Redesigning a Minibinder Surface against Streptomyces MutT

The target is the DNA mismatch repair protein MutT from Streptomyces; the sequence below may be one domain of it. MutT enzymes are best known for clearing oxidized nucleotides before they enter DNA. The site poses a mixed chemical problem. An exposed target strand, Ala81 to Ser87, offers backbone hydrogen bonds but mostly small side chains. On one side lies an apolar patch including Phe3, Trp9, Pro80 and Leu98. On the other, a helix presents Glu133, Arg137, Gln140, His141 and Trp144, where charge, polarity and aromatic surface sit close together. A binder has to satisfy all three at once.

Target sequence: MEFDGAGKWLASAGQGRSEPLAAEVWVFDEDLARVLLVHHRWRGWVPPGGRVELGETPREGARRELFEETGVEAELLPEPAAATVRSYHPEWSATLGLSFVAIVDAATPLAPESGQPAAWTHLDEDWAGYFPEDASRVRQHARWLESAR

The starting binder is a 75-residue minibinder. Its third strand, residues 68 to 75, pairs with the target strand, while its first helix and second strand flank that pairing.

Starting binder sequence: MDEELIESATEGIMKFLKILDFDLPEEVVRAAIRSQLKRVSESEISLEIKNKGGGIRRLPIFINKEKNSISVLIQ

Folding the sequences together gives this model.
Amino acid sequence: MEFDGAGKWLASAGQGRSEPLAAEVWVFDEDLARVLLVHHRWRGWVPPGGRVELGETPREGARRELFEETGVEAELLPEPAAATVRSYHPEWSATLGLSFVAIVDAATPLAPESGQPAAWTHLDEDWAGYFPEDASRVRQHARWLESAR
Amino acid sequence: MDEELIESATEGIMKFLKILDFDLPEEVVRAAIRSQLKRVSESEISLEIKNKGGGIRRLPIFINKEKNSISVLIQ
Repeated sequence: MEFDGAGKWLASAGQGRSEPLAAEVWVFDEDLARVLLVHHRWRGWVPPGGRVELGETPREGARRELFEETGVEAELLPEPAAATVRSYHPEWSATLGLSFVAIVDAATPLAPESGQPAAWTHLDEDWAGYFPEDASRVRQHARWLESAR
Repeated sequence: MDEELIESATEGIMKFLKILDFDLPEEVVRAAIRSQLKRVSESEISLEIKNKGGGIRRLPIFINKEKNSISVLIQ
């Protein structure tokens, strides 16, 4: 059963019992043409993010991880772009993750963590990451945001 | 068509939509998931939710069977 773990995890999320929660930020430039990614040591290029710590909301965790991994301090849009249940390792339980959005100037200086590069990637290109559907999801959302302005 | 997978995914998405306070019929969700699984695993299928004020929201669904991943965009 390929979705059995994800389905069970999602079913418990409304009870506040799912663990760990994840949060990430889709950081677009002001032209909605590029997204800011970090290069995870074995997951490849992924949005900045990580586990939500005890005592913080997913939004607070996403902002913290964005700053820690890229040096960027930004306001997140009020509504998340996505909610996702996925296994971040074949042997791990599925995790509920929320993806938030920030829009920043592409000239904003970056201060990535040692050993984890940060880079702008054009949305018309796919990127090499553990979840190949991410490029499609992020691109589609950027196009939707563009059409809404 | 894997009917067990479809029902498991439908159940999961319905609970997720409930957490987000979206009111969407289960049969609509099931039909969307079945349509997604007939196409390439990353093809786009949207759920439409009518707001109580009459507006419509789109919730594209992405399923990656190889990574045991299911996600919903909030649009």

Structures and outcomes alike are computed, not measured: each mutant is judged by how its modelled interface with the target compares with that of the current lead.

1. The first mutant combines Arg57→Thr/Gln75→Phe. In the starting design, binder Arg57 forms a salt bridge with target Glu79, and Gln75 hydrogen-bonds to His141 while lying against Trp144. Predicted affinity falls, and the starting design remains the current lead. The model gives no reliable placement for the mutant, so its new contacts cannot be read. A likely factor is lost polarity and charge: Thr cannot pair ionically with Glu79, and a Phe side chain cannot hydrogen-bond to His141.

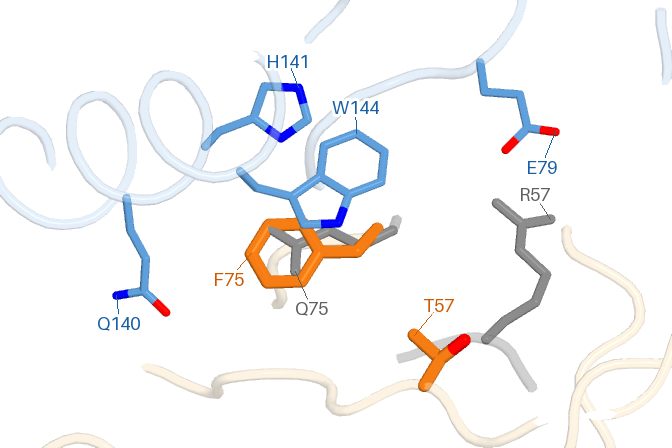
Binder edits Arg57→Thr and Gln75→Phe near target Glu79, Gln140, His141 and Trp144, with old side chains gray, new ones orange and target residues blue. Here and below, any dashes link polar atoms that lie close in one sampled model; some don't hold up in repeat predictions, and the text doesn't count them.

2. Next come Ser8→Gly/Ser69→Ala/Gln75→Lys. Ser8, on the first helix, has no lasting target contact. Ser69, on the third strand, hydrogen-bonds to Arg86 and Glu133 and rests against Arg86. Gln75 has the His141 and Trp144 contacts already described. The combination is predicted to be severely damaging, and it is dropped. Its binding pose is too uncertain to interpret. The Ser69 edit may contribute, since the Ala side chain has no hydrogen-bonding group to offer Arg86 or Glu133, but the three edits are not separated.

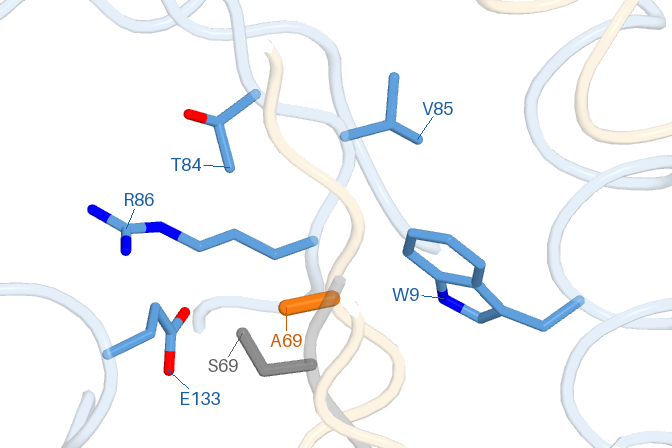
The Ser69→Ala edit, shown with target Trp9, Thr84, Val85, Arg86 and Glu133.

3. This mutant carries Ile19→Gln/Glu44→Tyr/Ser71→Tyr. Ile19 only grazes target Leu10, and Glu44 has a similarly slight contact with Gln140. Ser71 is more engaged, sitting against Thr84 and Arg137. The mutant scores below the current lead, which stays unchanged. Again the model does not settle on a trustworthy arrangement. One plausible reason is size: Tyr is much bulkier than Ser at position 71, where the binder strand lies close to the target.

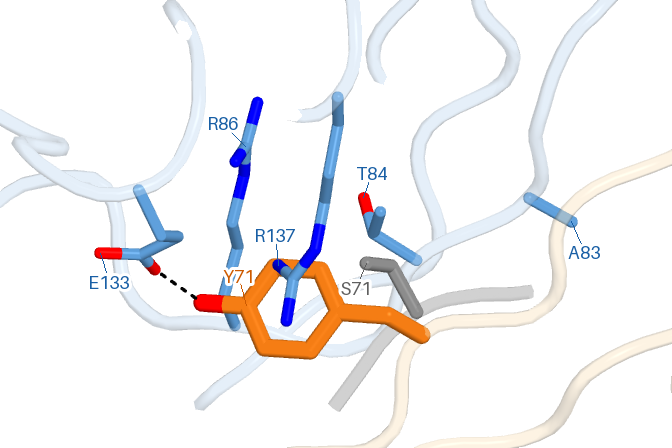
The Ser71→Tyr edit, shown with target Ala83, Thr84, Arg86, Glu133 and Arg137.

4. Two third-strand residues change together here: Ile70→Phe/Leu73→Trp. Ile70 pairs backbone to backbone with Val85, while Leu73 packs against Trp26 and Gln140. Predicted affinity is essentially unchanged, so the edits are not carried forward. Phe70 now lies against Val85, though the backbone pairing is no longer seen, and Trp73 covers Trp26, Ala82 and Arg137. The pose shifts: the Lys67 side chain gains a hydrogen bond to the backbone of Tyr130, but Pro60 loses Gln140, Phe62 loses Ser136 and Ser71 loses Arg137. The larger aromatic surfaces probably gain about as much as the shift costs.

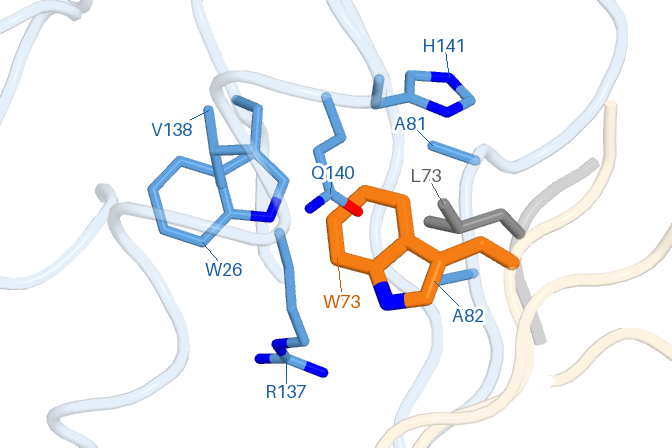
The Leu73→Trp edit, shown with target Trp26, Ala81, Ala82, Arg137, Val138, Gln140 and His141.

5. Phe62→Arg/Leu73→Val follows. Phe62, on the second strand, covers Ser136, Arg137 and Gln140 on the target helix; Leu73 touches Trp26 and Gln140. Predicted affinity drops sharply, and the current lead stands. No dependable set of contacts emerges for either new residue. Arg62 gives up aromatic surface and brings positive charge towards target Arg137, which probably hurts, although this mutant alone cannot separate that effect from the Leu73 edit.

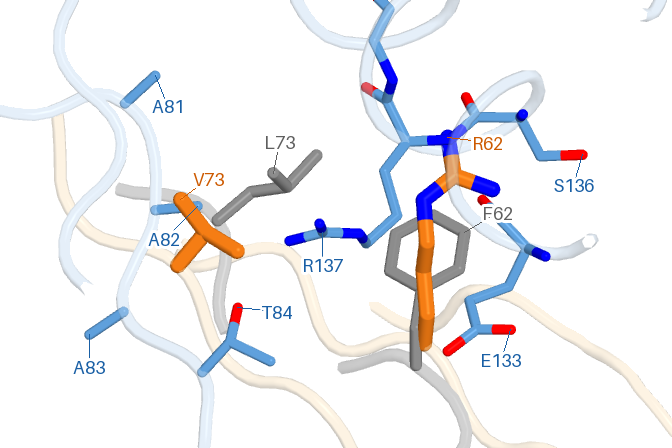
The Phe62→Arg and Leu73→Val edits near target Ala81, Ala82, Ala83, Thr84, Glu133, Ser136, Arg137 and Val138, with the mutant laid onto the earlier design's pose.

6. The next set is Leu5→Glu/Pro60→Gly/Phe62→Asp. Leu5, near the start of the first helix, makes no steady contact. Pro60 sits against Gln140, and Phe62 again covers Ser136, Arg137 and Gln140. Together the edits are predicted to be damaging, and none is kept. The modelled placement is unreliable. Asp62 has the opposite charge to Arg137, yet it lacks the broad aromatic face of Phe; that loss of surface may outweigh any attraction, with the other two edits possibly contributing.

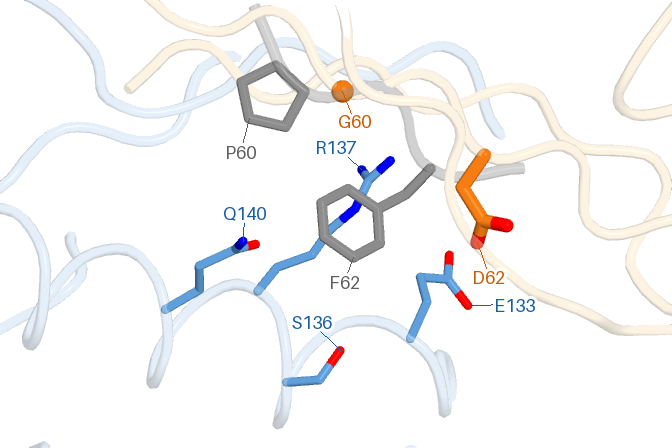
The Pro60→Gly and Phe62→Asp edits, shown with target Glu133, Ser136, Arg137 and Gln140.

7. Here the edits are Pro60→Thr/Gln75→Asp. Pro60 has only its packing against Gln140, while Gln75 hydrogen-bonds to His141 and lies on Trp144. This mutant scores above the starting design and becomes the current lead. Thr60 hydrogen-bonds to Gln140; Asp75 hydrogen-bonds to both Gln140 and His141 and keeps Trp144. As the pose shifts, Leu20 reaches Glu79, the Lys67 side chain bonds to the Tyr130 backbone and Val72 meets Ala83, while Phe62 loses Ser136 and Gln140 and Ile74 loses Pro80. The likely benefit is better-matched polarity beside Gln140 and His141, shared between the two edits.

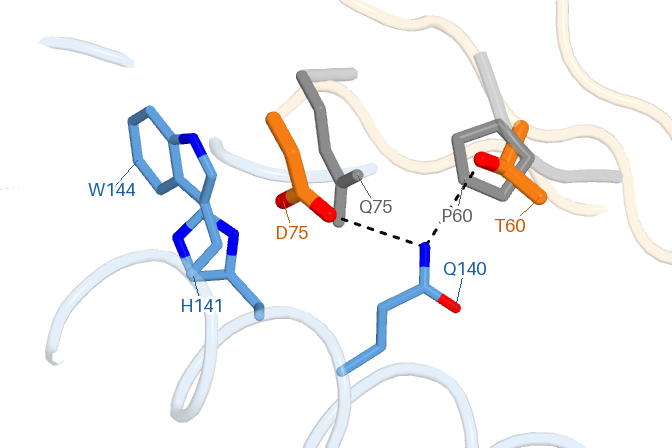
The Pro60→Thr and Gln75→Asp edits, shown with target Gln140, His141 and Trp144.

8. Built on that lead, this mutant has Ile19→Met/Leu73→Val. Ile19 currently has no steady target contact, whereas Leu73 touches Trp26, Ala81, Arg137, Gln140 and His141. The pair is predicted to be advantageous, and both edits are carried forward. Met19 now packs against Phe3, Gly5, Trp9 and Leu98. Val73 keeps only Arg137 and His141, while Arg57 gains Trp144 and the Ile74 backbone hydrogen-bonds to His141. Met's long, apolar side chain suits the greasy patch it reaches, which may explain the gain, though the edits are not tested apart.

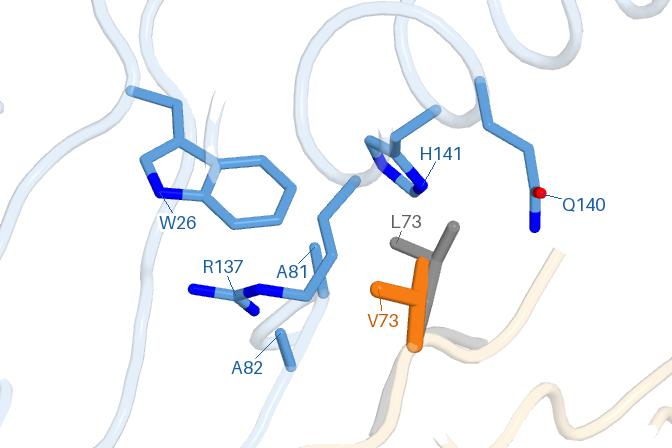
The Leu73→Val edit, shown with target Trp26, Ala81, Ala82, Arg137, Gln140 and His141.

9. Three engaged residues change at once: Phe16→Glu/Ser69→Leu/Asp75→Val. Phe16, on the first helix, packs into Pro80, Ala82, Ala83 and Leu98. Ser69 hydrogen-bonds to Arg86 and Glu133 and touches Arg86 and Phe131; Asp75 hydrogen-bonds to Gln140 and His141 and lies against Trp144. Predicted affinity collapses, and the current lead is retained. The pose cannot be trusted in detail. The edits place a charge in an apolar patch and apolar side chains where hydrogen bonds had been, a likely mismatch whose individual costs remain unknown.

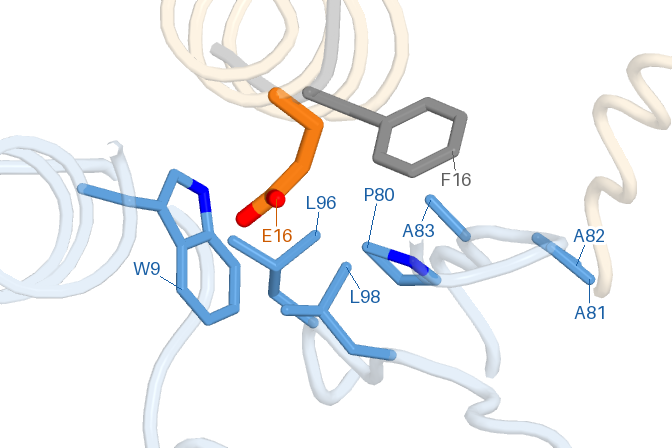
The Phe16→Glu edit near target Trp9, Pro80, Ala81, Ala82, Ala83, Leu96 and Leu98, with the mutant laid onto the earlier design's pose.

10. The first helix is edited twice, Ala9→Leu/Leu20→Phe. Ala9 makes a fleeting contact with Val85, and Leu20 packs against Phe3, Glu79 and Pro80. The result scores far below the current lead and is set aside. Leu9 finds Gly7, but Phe20 retains only Pro80, and the neighbouring Phe16 loses Pro80, Ala82 and Leu98. The added bulk probably disturbs the helix's fit, though which edit does more harm is unclear.

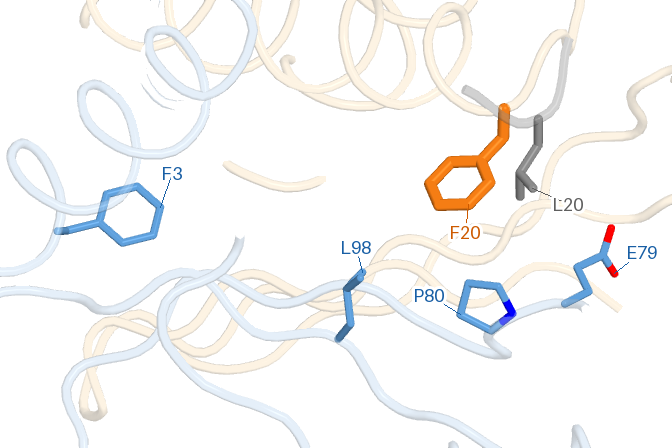
The Leu20→Phe edit, shown with target Phe3, Glu79, Pro80 and Leu98.

11. Now Phe62→Asn/Val72→Lys. In the current lead, Phe62 lies against Arg137. Val72 pairs through its backbone with Ala83 and also packs against it. The mutant is predicted to be severely damaging, and the lead does not change. The binder adopts a different pose, in which neither Asn62 nor Lys72 has a lasting target contact. Replacing two apolar side chains with polar or charged ones probably weakens the original packing, but the shares of blame cannot be divided.

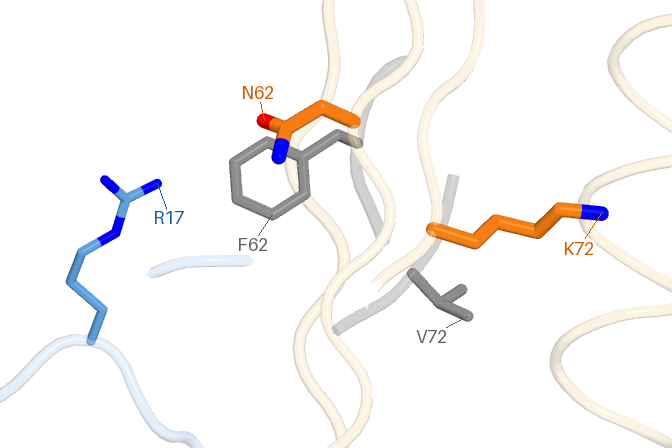
The Phe62→Asn and Val72→Lys edits with target Arg17 drawn, the old binder being laid onto the new pose.

12. This one pairs Glu7→Val/Ile74→His. Glu7 has only a marginal contact with Arg17. Ile74 contributes backbone hydrogen bonds to Ala81 and His141. Predicted affinity falls steeply, and neither edit is kept. Yet His74 keeps both backbone interactions, adds a side-chain hydrogen bond to the Pro80 backbone and touches Ala81 and Trp144. Phe16 trades Leu98 for Ala81, Val73 trades Arg137 for Trp26 and Ala82, and Asp75 loses its hydrogen bond to His141. That last loss may matter, but the contacts do not adequately explain so large a fall.

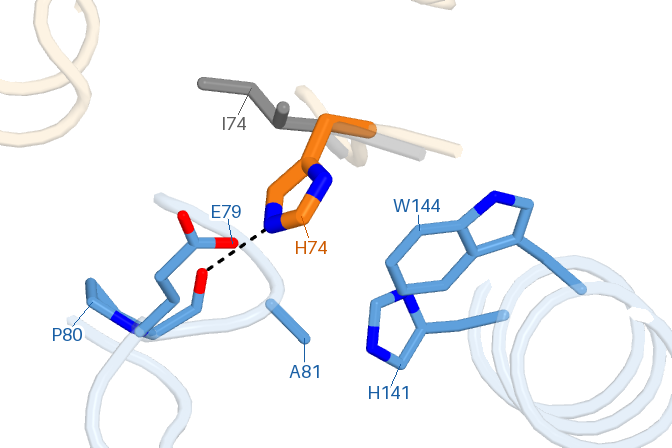
The Ile74→His edit, shown with target Glu79, Pro80, Ala81, His141 and Trp144.

13. The same third-strand position changes again in Leu5→Phe/Ile74→Leu. Leu5 has no steady contact, and Ile74 makes its backbone bonds to Ala81 and His141. The mutant scores above the current lead and replaces it. Phe5 now packs against Val85, Arg86, Ser87 and Ala94. Leu74 preserves the pairing with Ala81 but loses the bond to His141; Arg57 loses Trp144, and binder Glu11 comes near target Glu19, an unfavourable pairing of like charges. The new aromatic contact probably outweighs these losses, although Leu74 could also contribute.

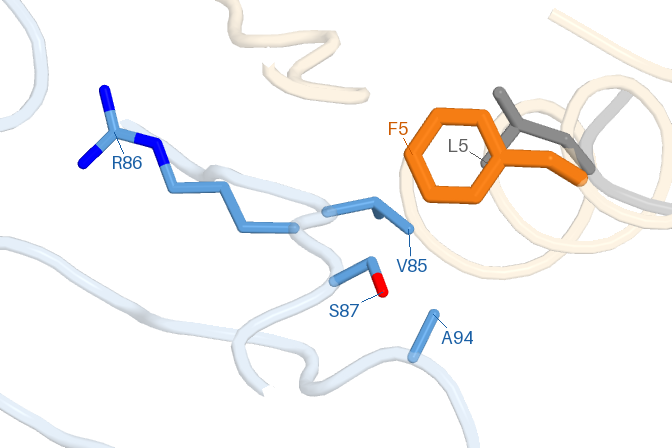
The Leu5→Phe edit, shown with target Val85, Arg86, Ser87 and Ala94.

14. Adjacent residues are edited in Ser71→Asp/Val72→Thr. Ser71 hydrogen-bonds to Arg137 and packs against it and Thr84. Val72 packs against Ala83, with backbone bonds to Ala83 and Arg137. The change is predicted to be tolerated but brings no clear gain, so it is not adopted. Asp71 forms a salt bridge with Arg86 but sits near acidic Glu133 and Asp134. Thr72 keeps both backbone bonds and adds a side-chain bond to the Ala83 backbone. Arg57, Asn68 and Val73 gain packing, while Met19 loses Trp9 and Ser69 loses its bonds to Arg86 and Glu133. Favourable and unfavourable electrostatics may roughly cancel.

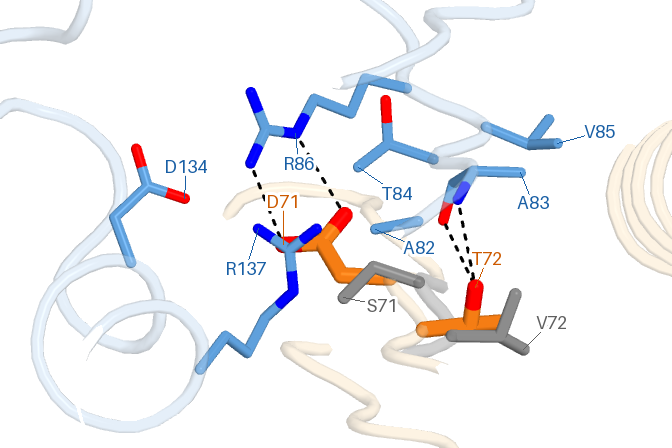
The Ser71→Asp and Val72→Thr edits, shown with target Ala82, Ala83, Thr84, Val85, Arg86, Asp134 and Arg137.

15. Back on the first helix, the edits are Gly12→Ile/Phe16→Met. Gly12 passes close to Val85 and Leu96 with little contact; Phe16 packs against Pro80, Ala82, Ala83 and Leu98. Predicted affinity plunges, leaving the current lead in place. Ile12 meets Leu10, Gly14 and Val85, and Met16 moves to Ala83, Thr84 and Val85. The pose shifts, and Phe5 loses Val85, Arg86 and Ala94 while gaining Leu10. Met19 and Leu20 also pick up contacts with Leu96 and Ala83. Ile's added bulk in place of Gly may push the helix out of register, but the loss of Phe16 is an equally open explanation.

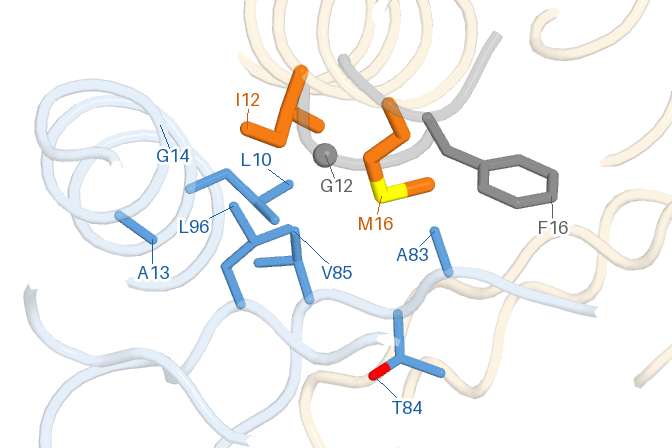
The Gly12→Ile and Phe16→Met edits, shown with target Leu10, Ala13, Gly14, Ala83, Thr84, Val85 and Leu96.

16. Three separate places change in Ser8→Glu/Gly55→Ser/Phe62→Trp. Ser8 lightly brushes Val85 and Ala94, Gly55 has no steady contact, and Phe62 packs against Arg137. Predicted affinity rises, and all three edits enter the current lead. Glu8 forms a salt bridge with Arg17, and its side chain hydrogen-bonds to the Ala94 backbone. Trp62 spans Glu133, Arg137 and Gln140; Ser55 still touches nothing steadily. Opposite charge at position 8 and wider aromatic surface at 62 are the likely contributors, but their shares are not isolated.

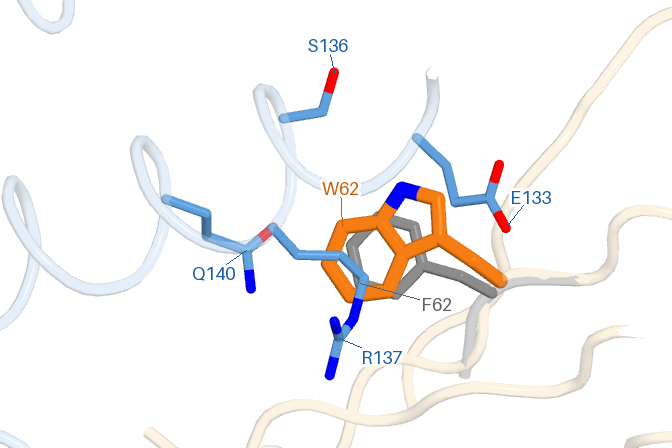
The Phe62→Trp edit, shown with target Glu133, Ser136, Arg137 and Gln140.

17. This mutant has Phe22→Val/Val73→Leu. Phe22, in a loop, has no steady target contact, while Val73 packs against Trp26, Arg137 and His141. The outcome is near parity with the current lead, which is kept. Val22 remains uninvolved. Leu73 touches Trp26, Ala81, Gln140 and His141, but Met19 and Leu20 both lose Phe3, and Arg57 loses its salt bridge to Glu79. Leu's slightly larger apolar surface is probably offset by those losses.

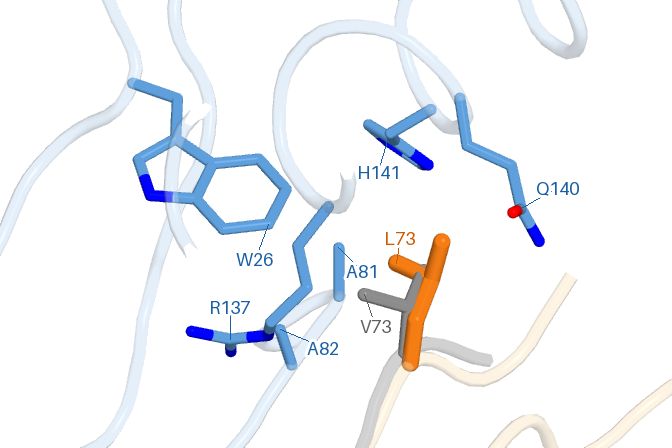
The Val73→Leu edit, shown with target Trp26, Ala81, Ala82, Arg137, Gln140 and His141.

18. The edits here are Met19→Asp/Val72→Met. Met19 packs against Phe3, Trp9 and Leu98; Val72 packs against Ala83 and makes backbone bonds to Ala83 and Arg137. The mutant is predicted to be strongly damaging and is not carried forward. Asp19 retains only Phe3, whereas Met72 preserves every contact of Val72; Glu8 also loses its packing against Ala94. A charged side chain in the apolar patch is the more visible problem, though Met72 is not cleared.

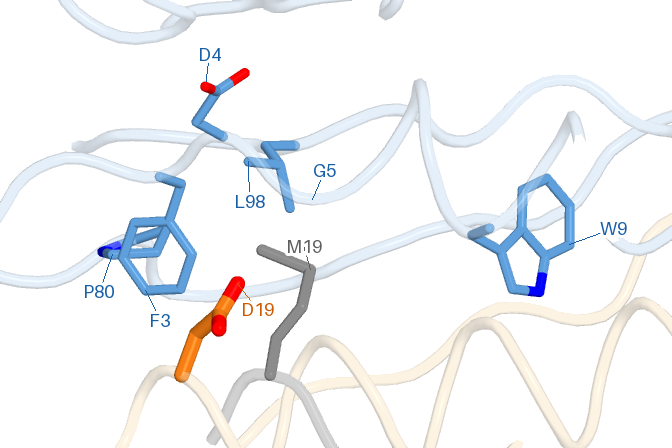
The Met19→Asp edit, shown with target Phe3, Asp4, Gly5, Trp9, Pro80 and Leu98.

The overall best is therefore the mutant that introduced Glu8, Ser55 and Trp62. It also carries Phe5, Met19, Thr60, Val73, Leu74 and Asp75, and its predicted affinity is far above that of the starting design.

Final binder sequence: MDEEFIEEATEGIMKFLKMLDFDLPEEVVRAAIRSQLKRVSESEISLEIKNKGGSIRRLTIWINKEKNSISVVLD

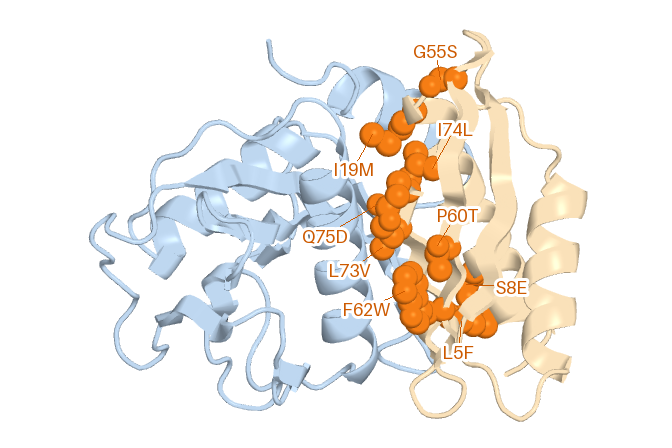
The whole final complex, with the target pale blue, the binder pale orange and side chains that differ from the start shown as orange spheres.

What this target wants, as the predictions have it, is a binder strand that keeps its backbone pairing while three kinds of side chain serve the surroundings. On the first helix, the predictions favor apolar residues at 16, 19 and 20: Phe16, Met19 and Leu20 cover the patch around Phe3, Trp9, Pro80 and Leu98. Charge at 16 or 19 appears only in losing mutants, as do Met16 and Phe20. Small residues at 9 and 12 look prudent, since the bulkier versions fare badly in combination. Phe5 and Glu8 extend the helix's reach, the latter towards Arg17.

Facing the target helix, position 62 favors a broad aromatic side chain; Arg, Asp and Asn all occur in losing sets. Thr60 and Asp75 suit Gln140 and His141, and Phe, Lys and Val at 75 all accompany losses. Ser69 is worth keeping for Arg86 and Glu133, and Arg57 for Glu79.

Along the pairing strand, the side chains allow some latitude. Val and Leu at 73 are nearly interchangeable in the later design, with Phe22 changed alongside, and Asp71 with Thr72 is tolerated. Tyr71, Lys72, Met72 and His74 are riskier, though each was tried only in company. Most of these lessons come from combined edits, so they are best treated as computed preferences to test one position at a time.